A glutamate sits in a loop just past a short helix on this target, a protein from Clostridiaceae annotated as dinitrogenase iron-molybdenum cofactor. Near it lie a second helix and a stretch of glycines, alanines and isoleucines. The binder aimed at this surface was a nanobody, numbered here sequentially along the chain rather than by an antibody scheme.

Target sequence: MRIAVAVTGDIISDHFGHCENYQVFELENGEIIKEENHKNPGHAPGITPPIFVAGLNVEAAIGGTVGQGAVDVMKEAGVDVILGVSGDPRTAAKDYAAGKLSTDADAIKKCGNC

Starting nanobody: QVQLVETGGGLVQTGGSLRLSCKASGRTDSIRYVGWFRQAPGKERDFVAKIFWLTGSTTYADSVKGRFTISRDNASNMVYLLMNNLKPEDTAVYYCAAPAVLIDPYGNLYLNTYWGQGTQVTVSS

Modelled complex:
């Protein structure tokens, strides 16, 4: 199981698309067996954060808030998008793997320019 | 870029079994997952099952859990849907699909979902 978490300042980022890094955790039997760190490429011609995350071969993406357009892209790639989450990235990844996380409906915002 | 070809549809009695196959070819290294979807007449296309290309992780719709099994052959780029204990409500056209993250000639990343042609499954009473 591979899970991406949007991270700023060593905690889960409030802004999924404007985080400093995407950390990827590989979990087996509820335990983290590998960690990767990927610098956020930002919004630039030819690349956006949701497409970048879709290319990381993750089953889920965790963060604070993001626009609906980014959710739609990641869902098409098969990524389960979990929003409204804060705190420690490793704890969130383990909680997702245990079936303990769900999306806060208010965390999905209508955004023309997120 | 990616081509998908489905086989294995047909007519089967209630309680019977059928195995669908999906052969992937082309840029198969770009595939995120392969999924099966189905569409009954007058209804929207529904998710059935998916298998992640890299990890082999599987997900099933609640309506097929315990009856259907998705698998991948490591040697052949084949994805299978084994359908056991079939019911009349499983009657539909079944499609395989593969979302892929690709690079265009200008260097841009993009997502595209490739679809097979569909195969009819009919479950008689």

Every structure and outcome here was computed, with no assay behind any of them. Each candidate carried one or two swaps and was compared with the parent sequence, the best design up to that point.

## Candidate 1: Pro99→Arg

The binder's Pro99, in CDR3, rested against the target's Glu76. For the Pro99→Arg variant, predicted affinity was far lower than the parent's.

The model could not place this nanobody with confidence. Arginine beside glutamate looks attractive, but the long side chain may not have fitted, and proline may have been holding the loop in shape.

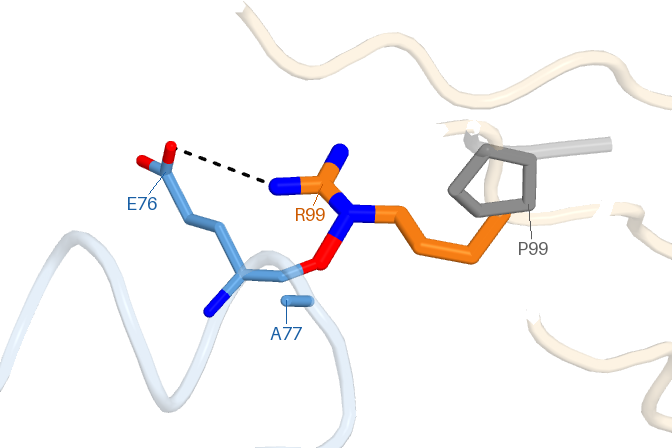
Pro99→Arg beside the target's Glu76 and Ala77, with the old side chain in gray, the new one in orange and target residues in blue. These views use one predicted model apiece and draw its polar contacts as dashes; the text counts only contacts that most of the models share.

## Candidate 2: Tyr33→His/Leu54→Thr

Tyr33 in CDR1 lay against the target's Ala77 and Gly78, and Leu54 in CDR2 met its Asn57. Relative to the parent sequence, the pair sharply lowered the modelled affinity.

No reliable complex emerged. Both replacements are smaller and less hydrophobic, so either could have weakened the packing.

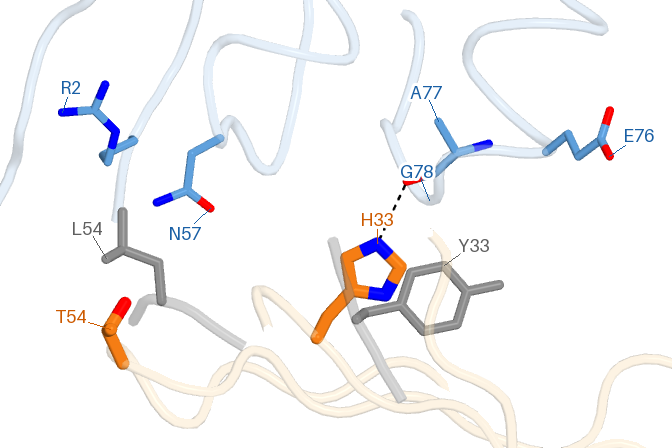
Tyr33→His/Leu54→Thr with the target's Arg2, Asn57, Ala77 and Gly78.

## Candidate 3: Phe52→Gly/Pro99→Val

Phe52 in CDR2 covered the target's Glu59 and Gly78, while Pro99 touched Glu76. Binding-wise, this variant was predicted to be badly impaired.

Its position on the target was uncertain. Glycine removes an entire ring and valine frees a constrained backbone, and the two effects could not be separated.

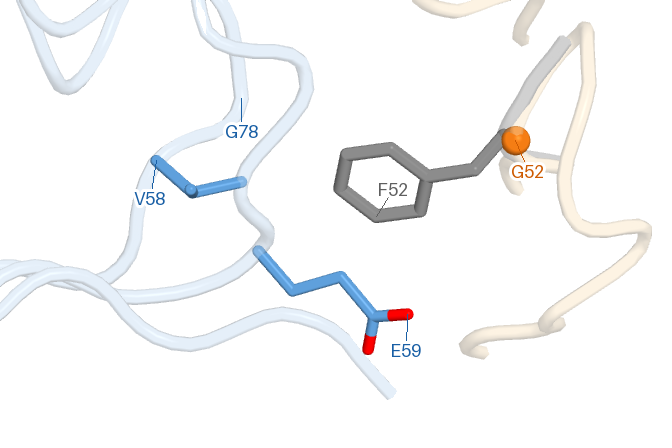
Phe52→Gly, laid onto the parent's pose, near the target's Val58, Glu59 and Gly78.

## Candidate 4: Ser57→Ala/Tyr110→Trp

Ser57 in CDR2 hydrogen-bonded to the target's Glu59, and Tyr110 in CDR3 only grazed Ile51. The variant's computed affinity fell far below the parent's.

Ala57, lacking a hydroxyl, hardly reached Glu59, and Trp110 made no more of Ile51 than tyrosine had. The lost hydrogen bond is a plausible cause, though the bulkier ring may have contributed.

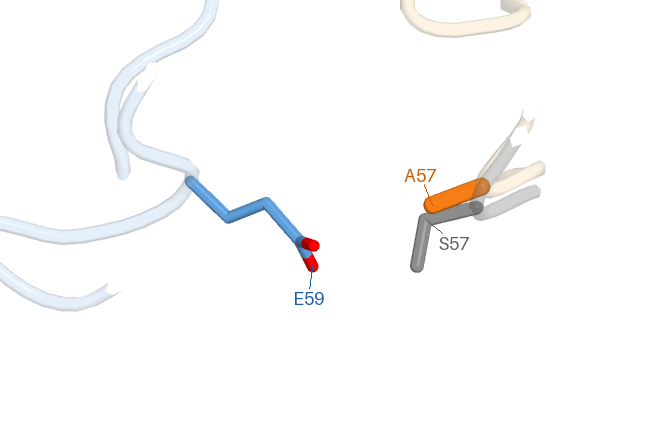
Ser57→Ala next to the target's Glu59.

## Candidate 5: Arg32→Asn/Leu111→Ala

Arg32 in CDR1 hydrogen-bonded to the target's Asn57 and the backbone of Gly55. Leu111 in CDR3 leaned on the helix bearing Val73, Glu76 and Ala77. Relative to the parent, predicted affinity was raised, and this became the new parent sequence.

Asn32 bonded to the backbone of Val58 and Ala77, while Ala111 kept Glu76 and Ala77 but let go of Val73. Other binder residues shifted too: Pro99 moved from Glu76 to Ala77 and Gly78, Leu54 reached Arg2, Tyr33 left Ala77, and Lys50 lost its hydrogen bond to the Gly78 backbone. Two shorter side chains may have let the nanobody settle more snugly, though neither can take the credit alone.

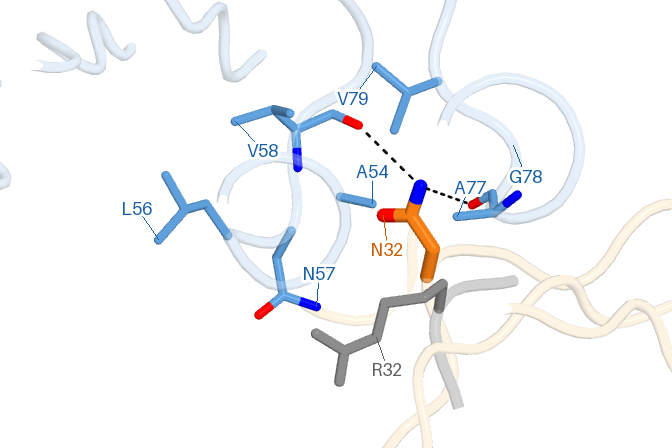
Arg32→Asn among the target's Asn57, Val58, Ala77 and Gly78.

## Candidate 6: Asn32→Arg/Val101→Ile

Asn32 held the target backbone at Val58 and Ala77, and Val101 in CDR3 sat against the target's Ile51, Ala54 and Gly55. Binding-wise, the model rated this variant heavily impaired.

It produced no trustworthy pose. Arginine may no longer have suited the shifted interface, or isoleucine's extra carbon may have crowded the helix.

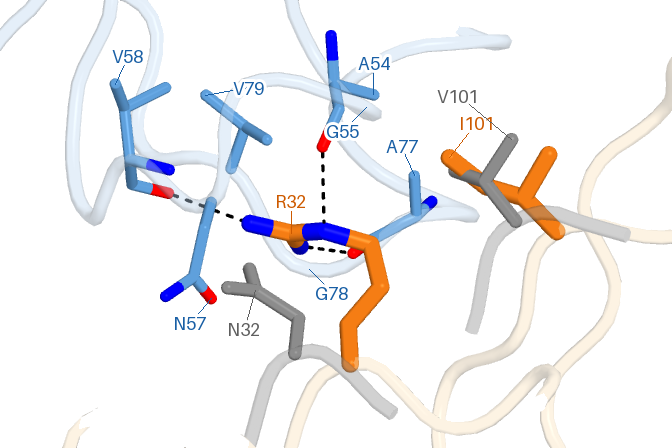
Asn32→Arg/Val101→Ile with the target's Ala54, Gly55, Val58 and Ala77.

## Candidate 7: Thr113→Ile

Thr113 in CDR3 was hydrogen-bonded to the target's Glu76, with backbone and side-chain atoms taking part on both sides. With isoleucine there, expected affinity was far lower than the parent's.

The complex was no longer convincingly modelled. Isoleucine keeps threonine's branching but is larger and has no hydroxyl, which probably left Glu76 facing a greasy group in place of a polar partner.

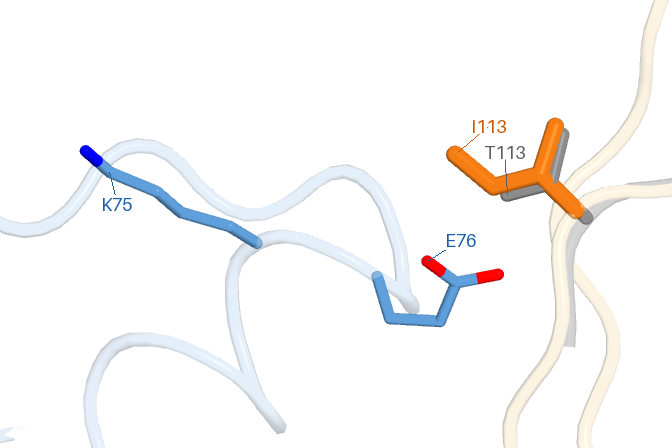
Thr113→Ile, overlaid on the parent's pose, beside the target's Lys75 and Glu76.

## Candidate 8: Leu109→Gln/Tyr110→Trp

Leu109 in CDR3 nestled against the target's Ile47 and Ile51 and shared a backbone-to-backbone hydrogen bond with Gly46. Tyr110 just brushed Ile51. Against the parent sequence, these swaps lowered predicted affinity steeply.

No dependable pose was found. A polar amide is a poor match for two isoleucines, but Trp110 had now appeared in two unsuccessful pairs and could share the blame.

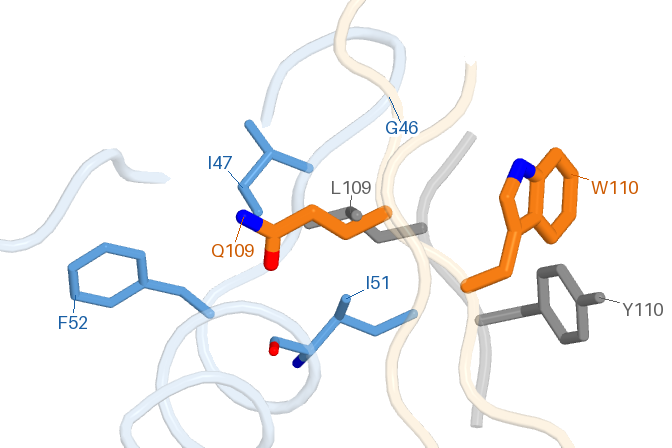
Leu109→Gln/Tyr110→Trp near the target's Gly46, Ile47 and Ile51.

## Candidate 9: Phe52→Tyr

In the current parent, Phe52 lay against the target's Glu59. Predicted binding was improved in the tyrosine variant, which took over as the parent sequence.

Tyr52 rested on the same glutamate. A hydroxyl may make the ring more comfortable beside a charged group, but it formed no new hydrogen bond to the target, so the contacts leave the gain unexplained.

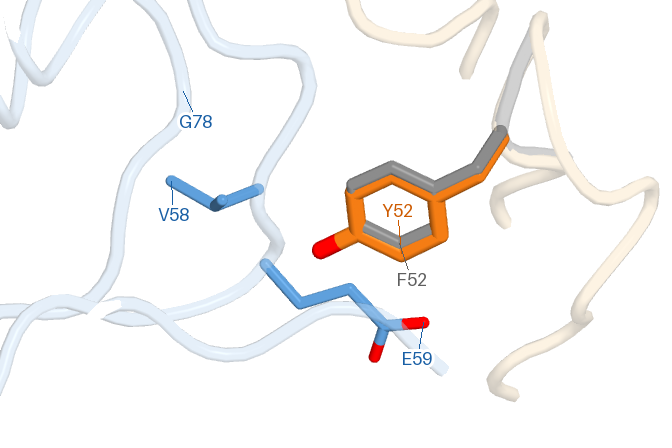
Phe52→Tyr with the target's Val58, Glu59 and Gly78.

## Candidate 10: Asn32→Asp

Asn32 now hydrogen-bonded to the target backbone at Val58, Ala77 and Gly78. The aspartate variant had a far lower modelled affinity than its parent.

The model lost track of where the nanobody belonged. Aspartate has nearly the same shape as asparagine, but its side chain cannot donate hydrogen bonds. It probably pointed a negative charge at backbone carbonyls that needed a donor.

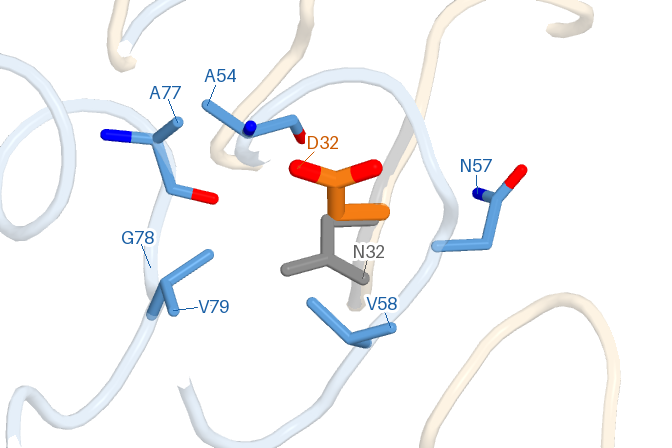
Asn32→Asp, superimposed on the parent's pose, near the target's Val58, Ala77 and Gly78.

## Candidate 11: Asn108→Gln

Asn108 in CDR3 touched the target's Gly46. Relative to the parent, the swap neither raised nor lowered predicted affinity appreciably, and it was not kept.

Gln108 made the same contact. This edge of the interface apparently had room for a longer amide but nothing more to offer it.

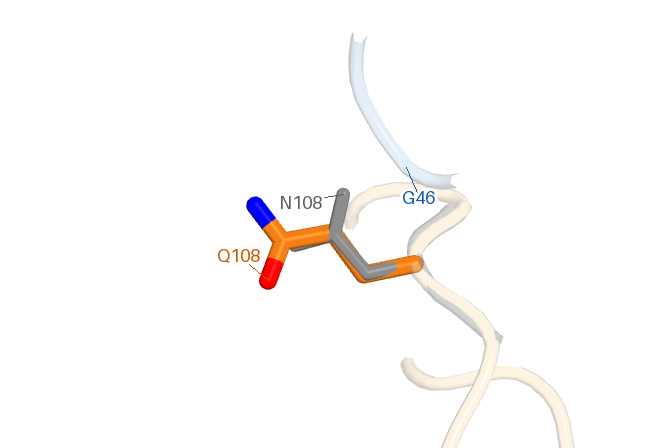
Asn108→Gln beside the target's Gly46.

## Candidate 12: Asn32→Tyr/Ala111→Met

Asn32 bonded to the target backbone at Val58, Ala77 and Gly78, and Ala111 sat against Glu76 and Ala77. Binding-wise, the variant was computed to be severely impaired.

No credible complex resulted. Both swaps added bulk near Ala77, and tyrosine also removed the amide, so crowding or lost hydrogen bonds could be responsible.

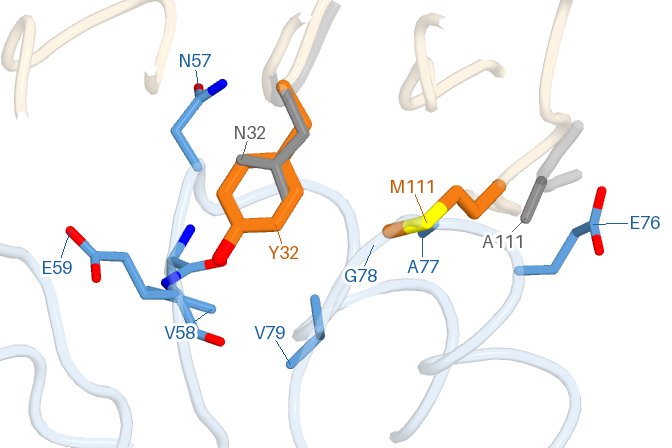
Asn32→Tyr/Ala111→Met, laid onto the parent's pose, with the target's Val58, Glu76, Ala77 and Gly78.

## Candidate 13: Leu54→Phe/Ser57→Arg

Leu54 contacted the target's Arg2 and Asn57, while the binder's Ser57 hydrogen-bonded to Glu59. This variant's predicted affinity was higher than the parent's, and both swaps were carried forward.

Phe54 kept leucine's partners. Arg57 formed a salt bridge with Glu59 and lay against both it and the target's Met1, although Asn32 lost its bond to Val58. The charge pair is an appealing explanation, and a flat ring may also suit Arg2, but neither swap was tested alone.

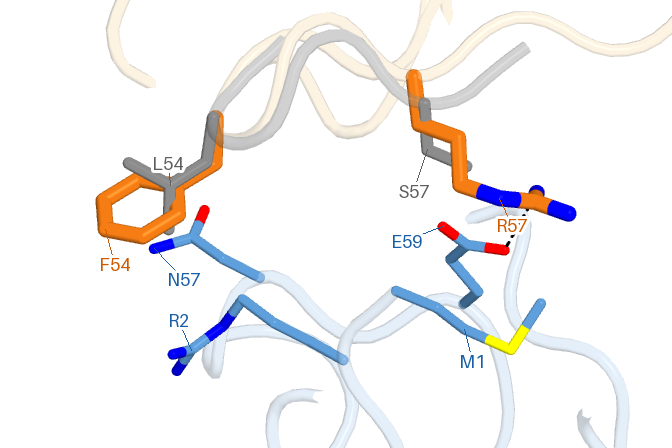
Leu54→Phe/Ser57→Arg with the target's Met1, Arg2, Asn57 and Glu59.

## Candidate 14: Ala111→Val

Ala111 was tucked against the target's Glu76 and Ala77. Compared with the parent sequence, valine lowered the expected affinity.

Val111 kept both contacts and reached Val73 as well, but the binder's Val101 lost touch with the target's Ile51. The larger side chain may have propped CDR3 away from the surface, gaining contact on one helix at the expense of the other.

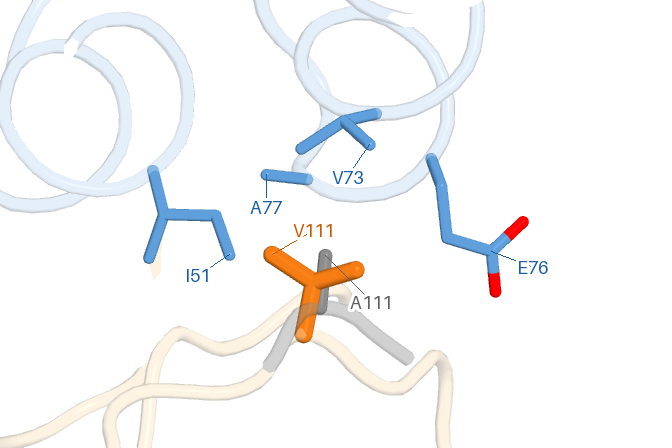
Ala111→Val among the target's Ile51, Val73, Glu76 and Ala77.

## Candidate 15: Tyr52→Ser

The ring of Tyr52 lay against the target's Glu59. In the serine variant, modelled binding was greatly impaired.

The nanobody could not be placed reliably. Serine keeps a hydroxyl but loses the ring and its reach, suggesting that a hydroxyl alone was not enough.

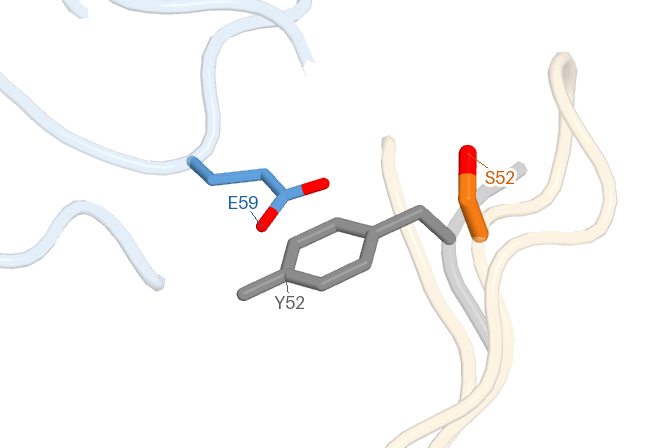
Tyr52→Ser, overlaid on the parent's pose, beside the target's Glu59.

## Candidate 16: Tyr52→Asn/Asn112→Ser

Tyr52 covered the target's Glu59, while Asn112 in CDR3 made only glancing contact with Glu76. The variant's predicted affinity was far lower than the parent's.

The pose was again uncertain. Losing the ring would fit the result with serine at position 52, although an effect of Ser112 cannot be excluded.

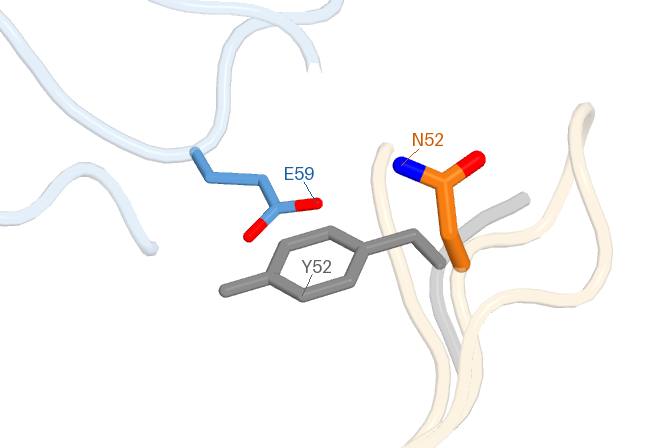
Tyr52→Asn, superimposed on the parent's pose, next to the target's Glu59.

## Candidate 17: Tyr52→Lys

This swap put a positive charge where Tyr52 met the target's Glu59. Relative to the parent sequence, computed affinity was sharply lowered.

No convincing complex formed in the model. Glu59 already had Arg57 as a partner, and a flexible lysine probably could not replace the broad, rigid surface of a ring.

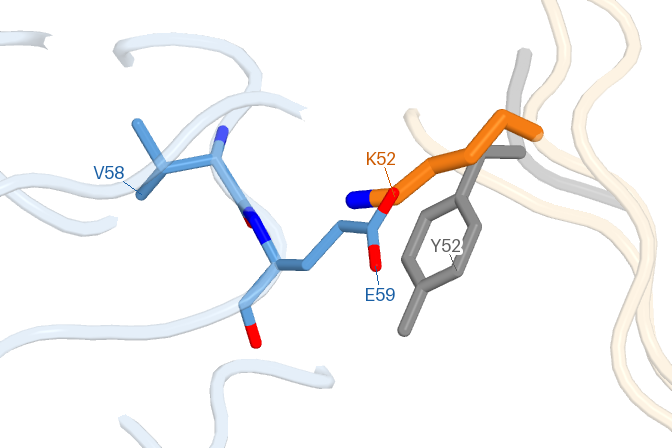
Tyr52→Lys, laid onto the parent's pose, near the target's Val58 and Glu59.

## The final design

The best design overall was candidate 13, which carried Arg32→Asn/Phe52→Tyr/Leu54→Phe/Ser57→Arg/Leu111→Ala. Its predicted binding was far better than the starting nanobody's, and its interface was modelled with confidence.

Final nanobody: QVQLVETGGGLVQTGGSLRLSCKASGRTDSINYVGWFRQAPGKERDFVAKIYWFTGRTTYADSVKGRFTISRDNASNMVYLLMNNLKPEDTAVYYCAAPAVLIDPYGNLYANTYWGQGTQVTVSS

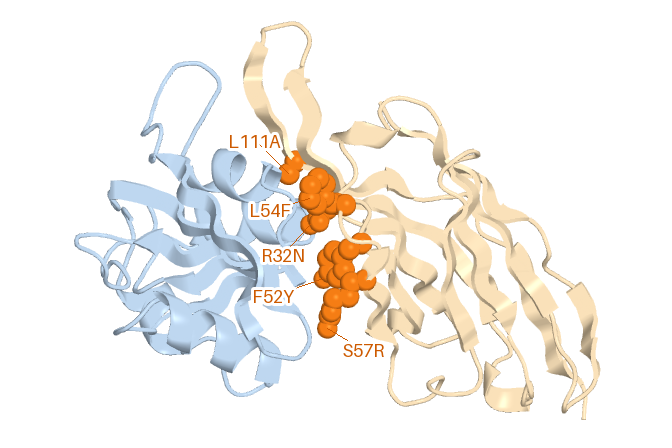
The whole final complex, with the target in pale blue, the binder in pale orange and side chains that differ from the start as orange spheres.

## What this target wants

Around the target's Glu59, the predictions favored an aromatic ring at binder position 52, with tyrosine ahead of phenylalanine. They also favored Arg57 and Phe54 as a pair, the first bridging to Glu59 and the second resting on the target's Arg2 and Asn57.

From the target's Glu76 to Gly78, they favored compact side chains and hydrogen bonding: Asn32 for the exposed backbone, Thr113 for Glu76, and Pro99 and Ala111 for a close fit. The best design also kept Tyr33 on Gly78, and the hydrophobic Val101 and Leu109 around the target's Ile51, though these were only ever changed alongside other swaps. Position 108 accepted either amide.

The predictions argued against removing the ring at binder position 52, placing an acid at 32, replacing the hydroxyl at 113 with hydrocarbon, or adding bulk at 99 or 111. A nearby glutamate was not reason enough to add a positive charge: arginine at 99 and lysine at 52 were both strongly disfavored.